A protein surface that mixes charged and aliphatic side chains poses a double problem: a partner must cover the nonpolar groups while compensating the polar ones for the water they lose. The heavy metal-binding domain-containing protein from Leuconostoc presented such a site, formed by a helical face and a neighbouring strand, and the binder was a nanobody. All structures and binding outcomes described here were predicted by computation, and none was measured in an assay.

Target sequence: MSVNVVKDAISGIKGILGGKSNSYSEEFSKGRELALVALKSQAALLSANIIIDVCVDYNQFVNSDIMLIVVTARGTAAVIE

Starting nanobody: QVQLQESGGGLVQAGGSLRLSCAASRSMENIEDMNWYRQPPGMQRELVATILDTDRIYYADSVKGRFTISRDRARNTVYLQMNSLKPEDTGVYYCNAWETSRSRGVEYNYWGQGTQVTVSS

Predicted complex (target, then binder):
């Protein structure tokens, strides 16, 4: 069994814009899920069969009227045989 | 390892419907994502629909309102109901799954062999 890295750094990114009536905890959960879906899709399309070291980061950009949350999922795409 | 087998593809007239099935070789307990991808002729494979272990569902914009993903956990099977089919939906449809191995700290990806869907005008 061997592990061959296809791409050291892949990422899935999802922006969440704060709305007038939105539930922010549900939006965070959906943002995390979509960022991970994007990360996994990227790995799959690179023909990787594993992802190593998955992490999820949240970056918040706020002014007086608007909140933008950028969710980034990262990992290493590899092939294990 | 998880083996995935698609079925249900075929030739259908525009406006018609098809139901695809993807049977998994064992329990879905550690399967976090079950996905359908498609590869149109001469094009790159693209994600169509996702169902998570929490039953939350996501679709590509091009299929929203026309396609429905669902799961029968007792049969280890995921379905894709495709309604109002268009010629641009033509392609090979692939089942795809992500399995978590917490003991190894990794995510594993598996593909089925694909099933052809052809929508004639």
């Amino acid at each position: 069994m061997s592990v061959n890295v296809v791409k050291d750094a892949i990422s899935g990114i999802k922006g969440i814009l704060g709305g007038k009536s939105n539930s922010y905890s549900e939006e965070f959960s959906k943002g995390r899920e979509l960022a991970l879906v994007a990360l996994k899709s990227q790995a799959a399309l690179l023909s990787a069969n594993i992802i190593i070291d998955v992490c999820v980061d949240y970056n918040q950009f706020v002014n007086s009227d608007i909140m933008l949350i950028v969710v980034t999922a990262r990992g290493t795409a590899a092939v294990i045989e | 390892q998880v083996q995935l087998q698609e079925s249900g593809g075929g030739l259908v007239q525009a406006g018609g419907s098809l139901r695809l099935s993807c049977a998994a070789s064992r329990s879905m307990e550690n399967i976090e994502d079950m996905n359908w991808y498609r590869q149109p002729p001469g094009m790159q494979r693209e994600l169509v629909a996702t169902i998570l272990d929490t039953d939350r569902i996501y679709y590509a914009d091009s299929v929203k309102g026309r396609f429905t993903i669902s799961r029968d956990r007792a049969r280890n099977t995921v379905y894709l109901q495709m309604n109002s089919l268009k010629p641009e939906d033509t392609g090979v449809y692939y089942c795809n799954a992500w399995e978590t191995s917490r003991s190894r700290g990794v995510e594993y990806n598996y593909w089925g062999q694909g099933t052809q869907v052809t929508v004639s005008s």

Residues are numbered sequentially along each chain, without an antibody scheme, and belong to the binder unless assigned to the target. In the starting model, E32 and D33 of CDR1 formed salt bridges with target K40, while L52, R56 and Y58 of CDR2 gathered around target E33. In CDR3, W98 lay against target K40, A43, A44 and I51, and the backbones of E107 and N109 hydrogen-bonded to those of target I51 and N49. Each variant was made from and compared with the reference, the best design so far, initially this nanobody.

Had the binder taken on W98I/E107L, the predicted result would have been a large loss of binding. L107 gained packing against target K40 and V54, but I98 gave up target A43, A44 and I51. A branched aliphatic group probably could not span helix and strand as the indole had.

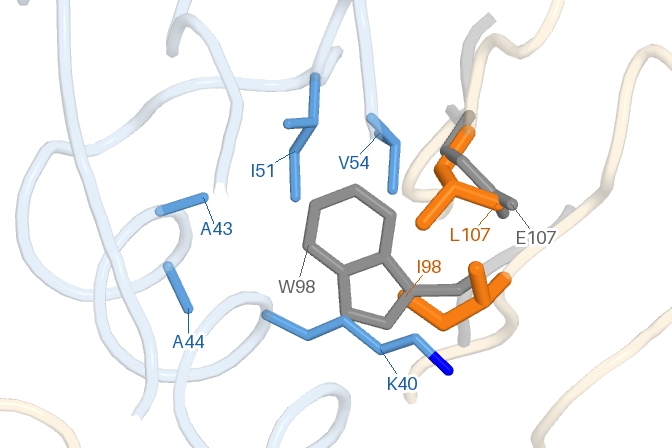
W98I/E107L near target K40, I51 and V54, with old side chains gray, new ones orange and target residues blue. The close-ups each come from a single predicted structure, whose polar contacts are dashed; some don't hold up in repeat predictions, and the text doesn't count them.

In the R56M/Y108H/N109M variant, predicted recognition of the target was poorer. M56 stayed against target K30 but had no charge to pair with target E33, and H108 fell short of target I80. New packing between M109 and target A44 apparently did not compensate.

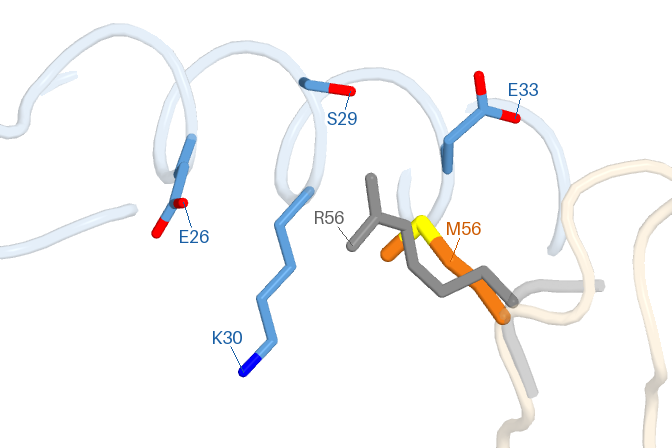
R56M beside target K30 and E33.

Y58M/W98Y seemed to hurt modelled binding severely. The mutations removed the hydroxyl that had bonded to target E33 and shrank the ring system at 98, but no reliable bound arrangement emerged from which to read new contacts.

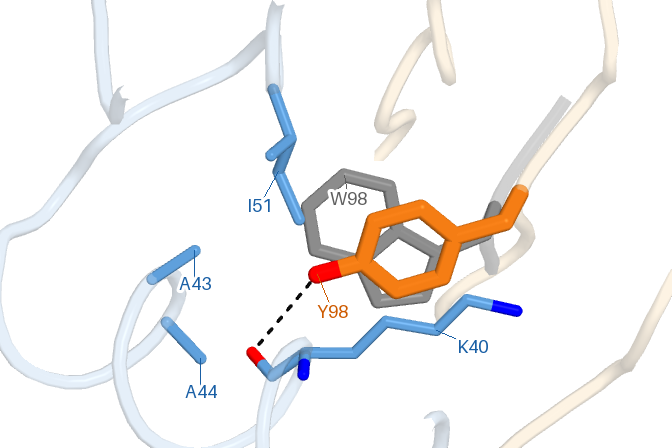
W98Y with target K40, A43, A44 and I51.

Between W98F/E107N and the reference, the predicted advantage lay heavily with the reference. N107 preserved the backbone bond to target I51, whereas F98 held target K40 and I51 but lost target A43 and A44. Aromatic character alone may have been insufficient at 98.

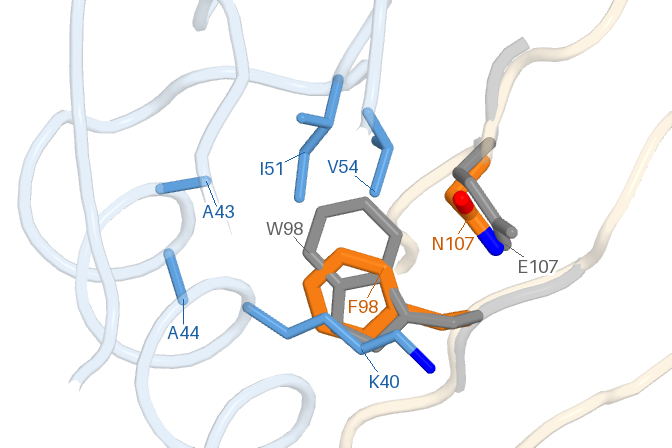
W98F/E107N among target K40, A43, A44 and I51.

Under Y58W/N96Y/V106I, computed binding was far worse. All three side chains grew, including those at 96 and 106 that had only grazed target A44 and I51. Crowding was conceivable, but the complex was too uncertain to locate the cause.

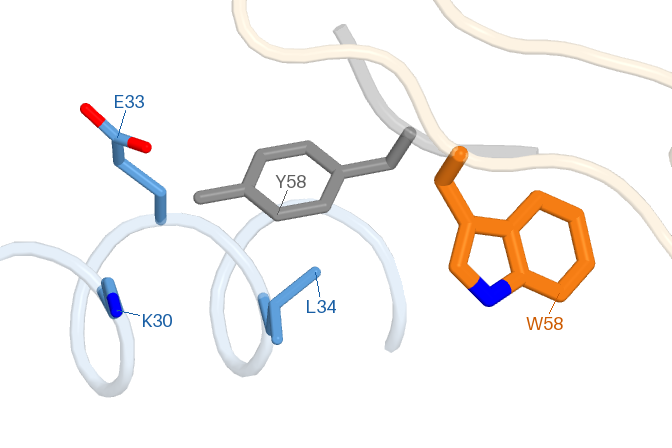
Y58W beside target K30, E33 and L34.

Adopting W98Y/N109H would have brought a steep fall in predicted binding. The indole was exchanged for a phenol, and an imidazole replaced the amide next to target N49. The binder could not be placed dependably, leaving both new rings' contacts unknown.

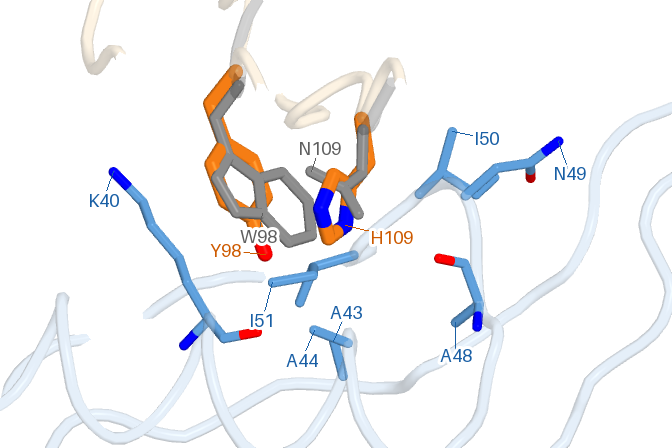
W98Y/N109H near target K40, A44, N49 and I51.

In the W98F/N109Y variant, modelled recognition was also much poorer, again without a trustworthy complex. Substitutions at 98 had now fared badly with several different companion mutations, which pointed to the missing tryptophan as the common cause.

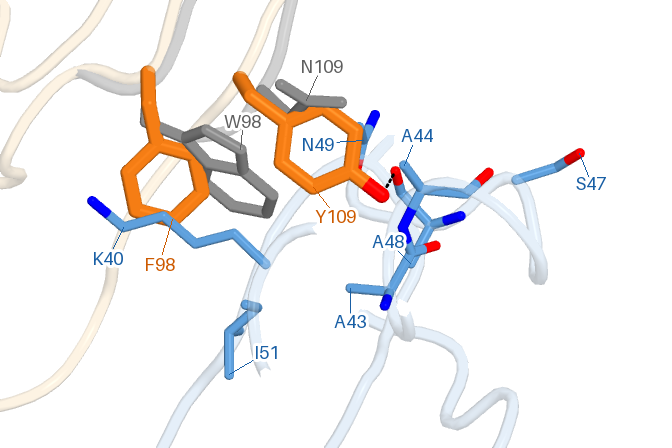
W98F/N109Y near target K40, A44, N49 and I51.

T50D/R56K/Y108F appeared to weaken predicted binding. K56 conserved the salt bridge to target E33 but left target K30, F108 lost target I80, and D50 only skimmed target V37. The ion pair between E32 and target K40 also disappeared, so conserving the charge at 56 did not preserve the wider interface.

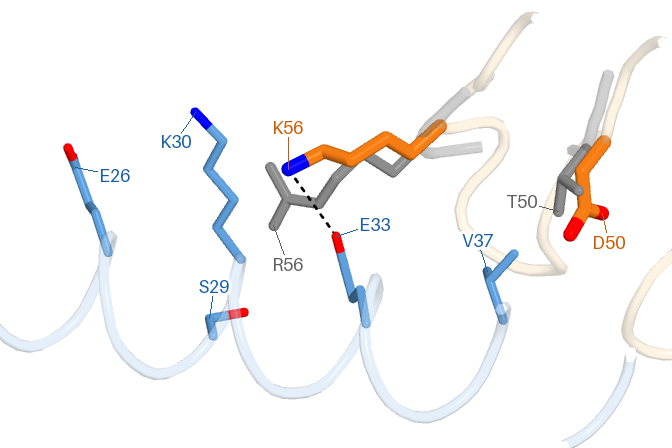
T50D/R56K with target K30, E33 and V37.

Set against L52G/R104I, the reference had the computed advantage. L52 had rested on target E33 and R104 on target M1, and neither replacement kept a lasting contact. Glycine may also have loosened CDR2, raising the cost of ordering the loop.

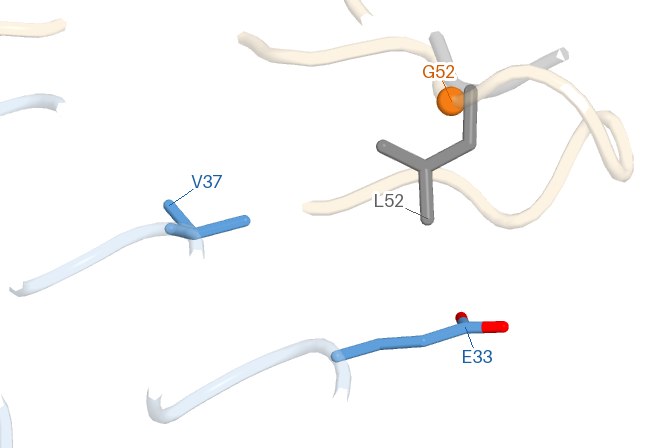
L52G opposite target E33 and V37.

With R56N/N109D, binding was predicted to be worse. D109 retained the contacts with target N49, while N56 left target K30 and offered target E33 a neutral hydrogen bond in place of a salt bridge. The reach and charge of arginine were plausibly missed.

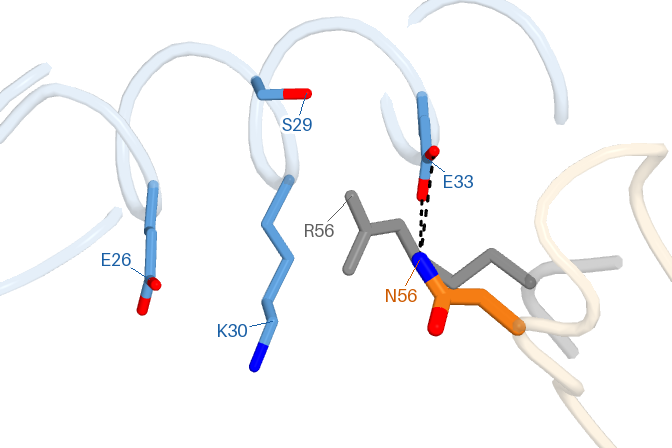
R56N beside target K30 and E33.

Had the binder acquired R56Q/Y58F/Y108I, a loss of binding would have been expected. Q56 merely brushed target K30 and E33, and I108 scarcely met target N49 and I50. F58 lay on target L34 and V37 but could not hydrogen-bond to target E33, probably leaving that carboxylate poorly compensated.

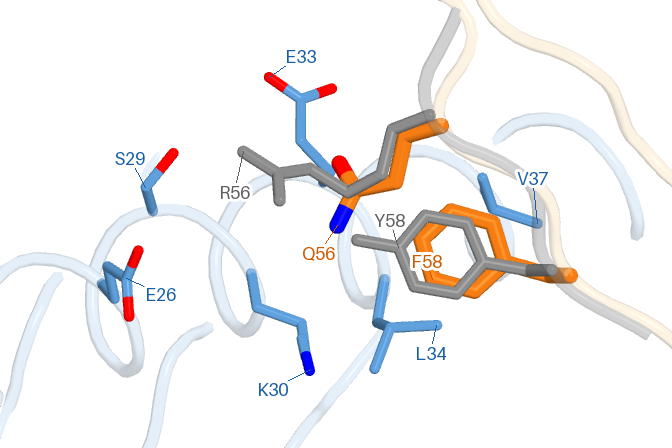
R56Q/Y58F along target K30, E33, L34 and V37.

In the L52Q/Y58F/Y108S variant, computed recognition was far poorer. Q52 and F58 both touched target E33, but the tyrosine's hydrogen bond to it was gone, and the small S108 surrendered the packing on target I50 and I80. A new salt bridge from R56 to target E26 was apparently inadequate recompense.

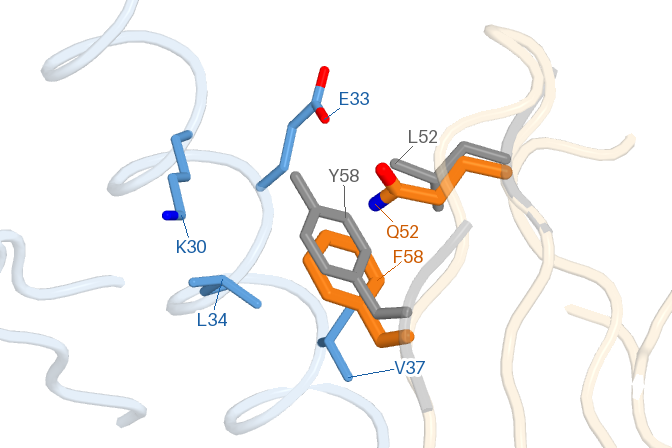
L52Q/Y58F along target E33, L34 and V37.

Y58L/N96T/W98I looked highly damaging to predicted binding, and the starting nanobody remained the reference. Aromatic rings were removed from both CDR2 and CDR3, presumably sacrificing broad packing surfaces, although no credible bound geometry was available to confirm this.

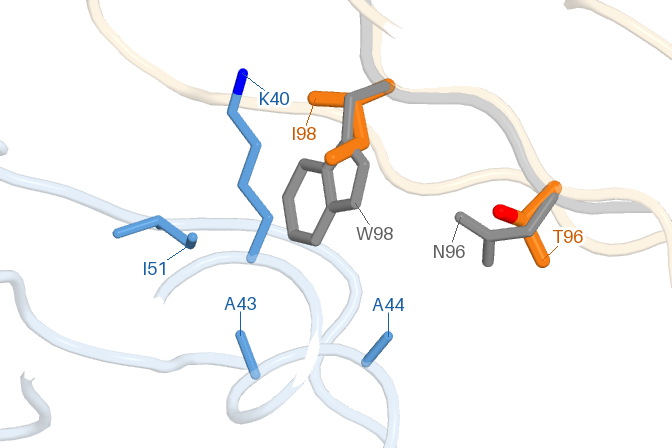
N96T/W98I laid onto the reference's pose, near target K40, A43, A44 and I51.

Between V106T/E107L/N109V and the reference, the predicted advantage went to the variant, which became the new reference. The backbone bonds to target I51 and N49 persisted, while T106 settled against target I50 and L107 against target V54. Threonine and valine favor extended backbones and may have suited this strand pairing. E107L had earlier accompanied W98I in a large loss, which now seemed more attributable to the mutation at 98.

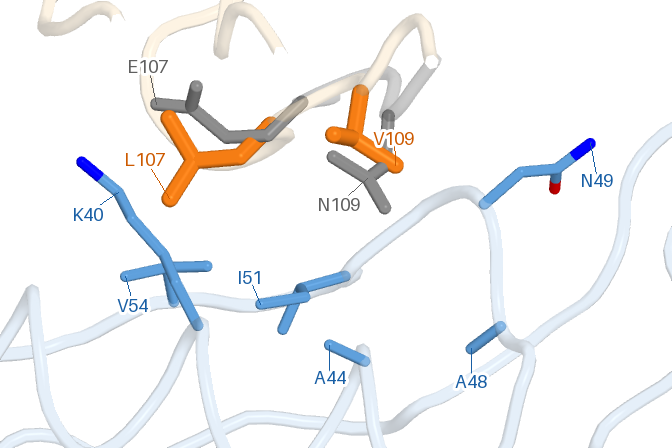
E107L/N109V alongside target N49, I51 and V54.

Under D33Q/Y108Q, modelled binding was better, and both mutations were carried forward. Q33 replaced a salt bridge to target K40 with a hydrogen bond, Q108 maintained contact with target I50, and T54 gained a hydrogen bond to target E33. With the acidic E32 already nearby, a neutral amide may have satisfied the lysine at a lower cost in desolvation, though neither mutation was tested alone.

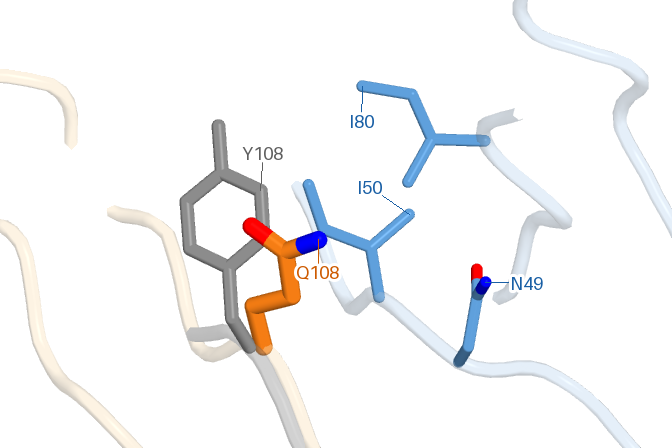
Y108Q beside target N49, I50 and I80.

Adding L52M/G105R/L107G would have cost predicted affinity, so the reference stood. M52 kept the leucine's contacts, and R105 gained a salt bridge to target D53. G107, however, retained only its backbone bond, and the lost packing on target K40, I51 and V54 probably outweighed the new ion pair.

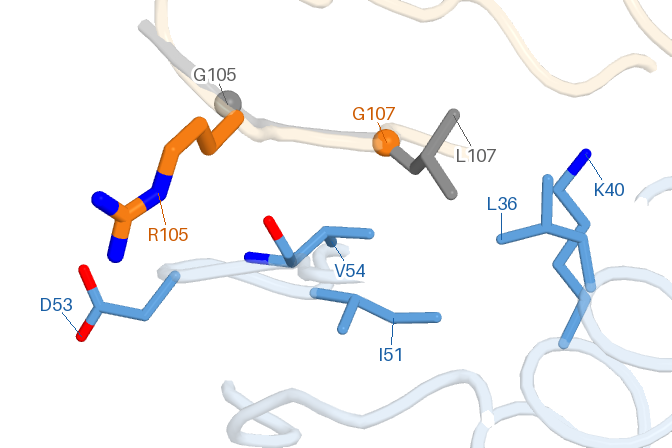
G105R/L107G near target K40, I51, D53 and V54.

T54Y/W98Q/V109S seemed to impair computed binding greatly and was not kept. Y54 lost the hydrogen bond to target E33, and Q98 withdrew from target A43 and I51, although S109 still bonded to the backbone of target N49. The result was consistent with a need for the indole and perhaps for a small hydroxyl-bearing residue at 54.

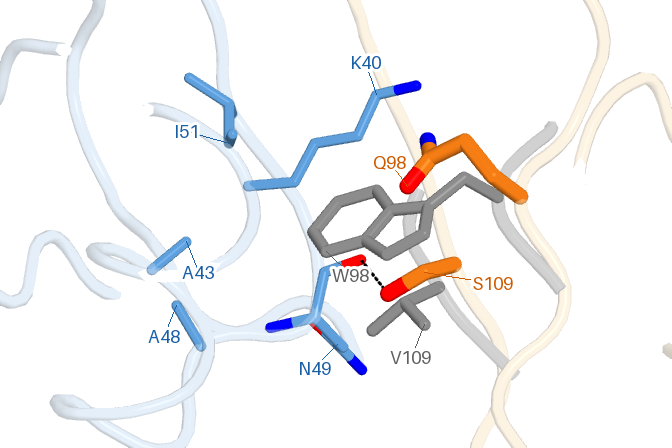
W98Q/V109S near target K40, A43, N49 and I51.

Compared with the reference, T54S/Y58W held the advantage in predicted binding and succeeded it. S54 made an additional, backbone-mediated hydrogen bond with target E33, and W58 extended from target L34 onto target V37, plausibly covering that nonpolar patch more fully. Y58W had fared badly alongside N96Y/V106I in the starting nanobody, so its companions or its background probably mattered.

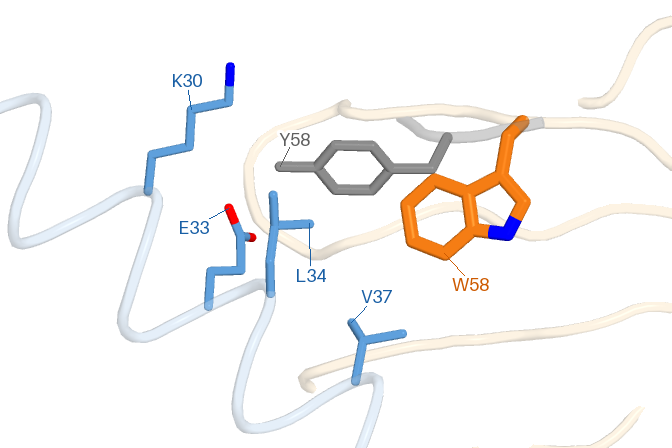
Y58W beside target E33, L34 and V37.

Under Q33Y/W58Y, predicted binding was far worse, and the reference was retained. Y33 leaned on target V37 and K40 without the glutamine's hydrogen bond to the lysine, while Y58 and L52 no longer reached target V37. Since tyrosine at 58 had served in earlier references, the bulky ring at 33 may have contributed to the size of the loss.

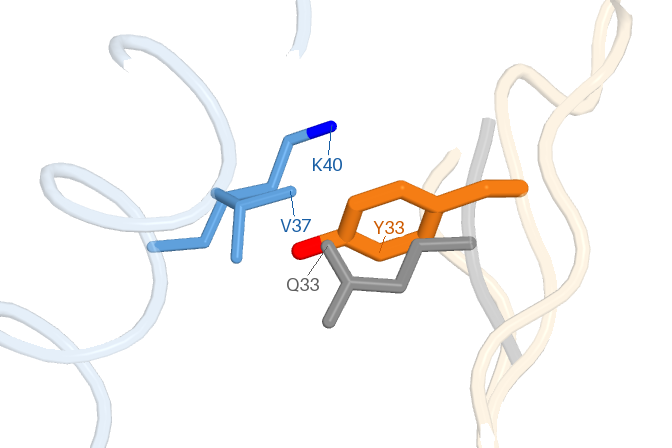
Q33Y beside target V37 and K40.

The best design overall therefore carried D33Q/T54S/Y58W/V106T/E107L/Y108Q/N109V. It was predicted to bind far better than the starting nanobody, with a confidently modelled interface.

Final nanobody: QVQLQESGGGLVQAGGSLRLSCAASRSMENIEQMNWYRQPPGMQRELVATILDSDRIWYADSVKGRFTISRDRARNTVYLQMNSLKPEDTGVYYCNAWETSRSRGTLQVYWGQGTQVTVSS

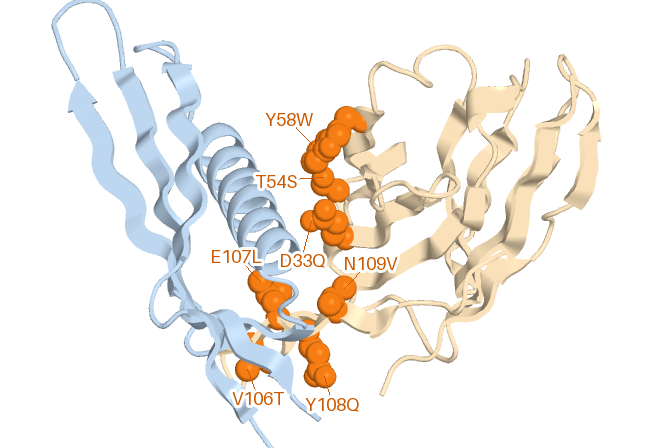
The final complex, with the target pale blue, the binder pale orange and side chains that differ from the start shown as orange spheres.

The predictions favored a binder that engaged the target's helix and strand together. Tryptophan at 98 bridged target K40 and I51, and every variant lacking it fared far worse, although each also carried other mutations. Along the strand, the preferred CDR3 made backbone hydrogen bonds through positions 105, 107 and 109, with leucine at 107 covering target V54 and compact β-branched residues at 106 and 109. Position 108 did not need a ring, since glutamine also reached target I50.

On the helix, the models favored surrounding target E33 with leucine at 52, a small hydroxyl at 54 and arginine at 56, and covering target L34 and V37 with tryptophan at 58. Target K40 was best met by an acid at 32 and an amide at 33. The changes to avoid, so far as combined mutations could reveal them, were replacing W98 or R56, stripping position 52 or 107 to glycine, and putting a bulky aromatic ring at 33.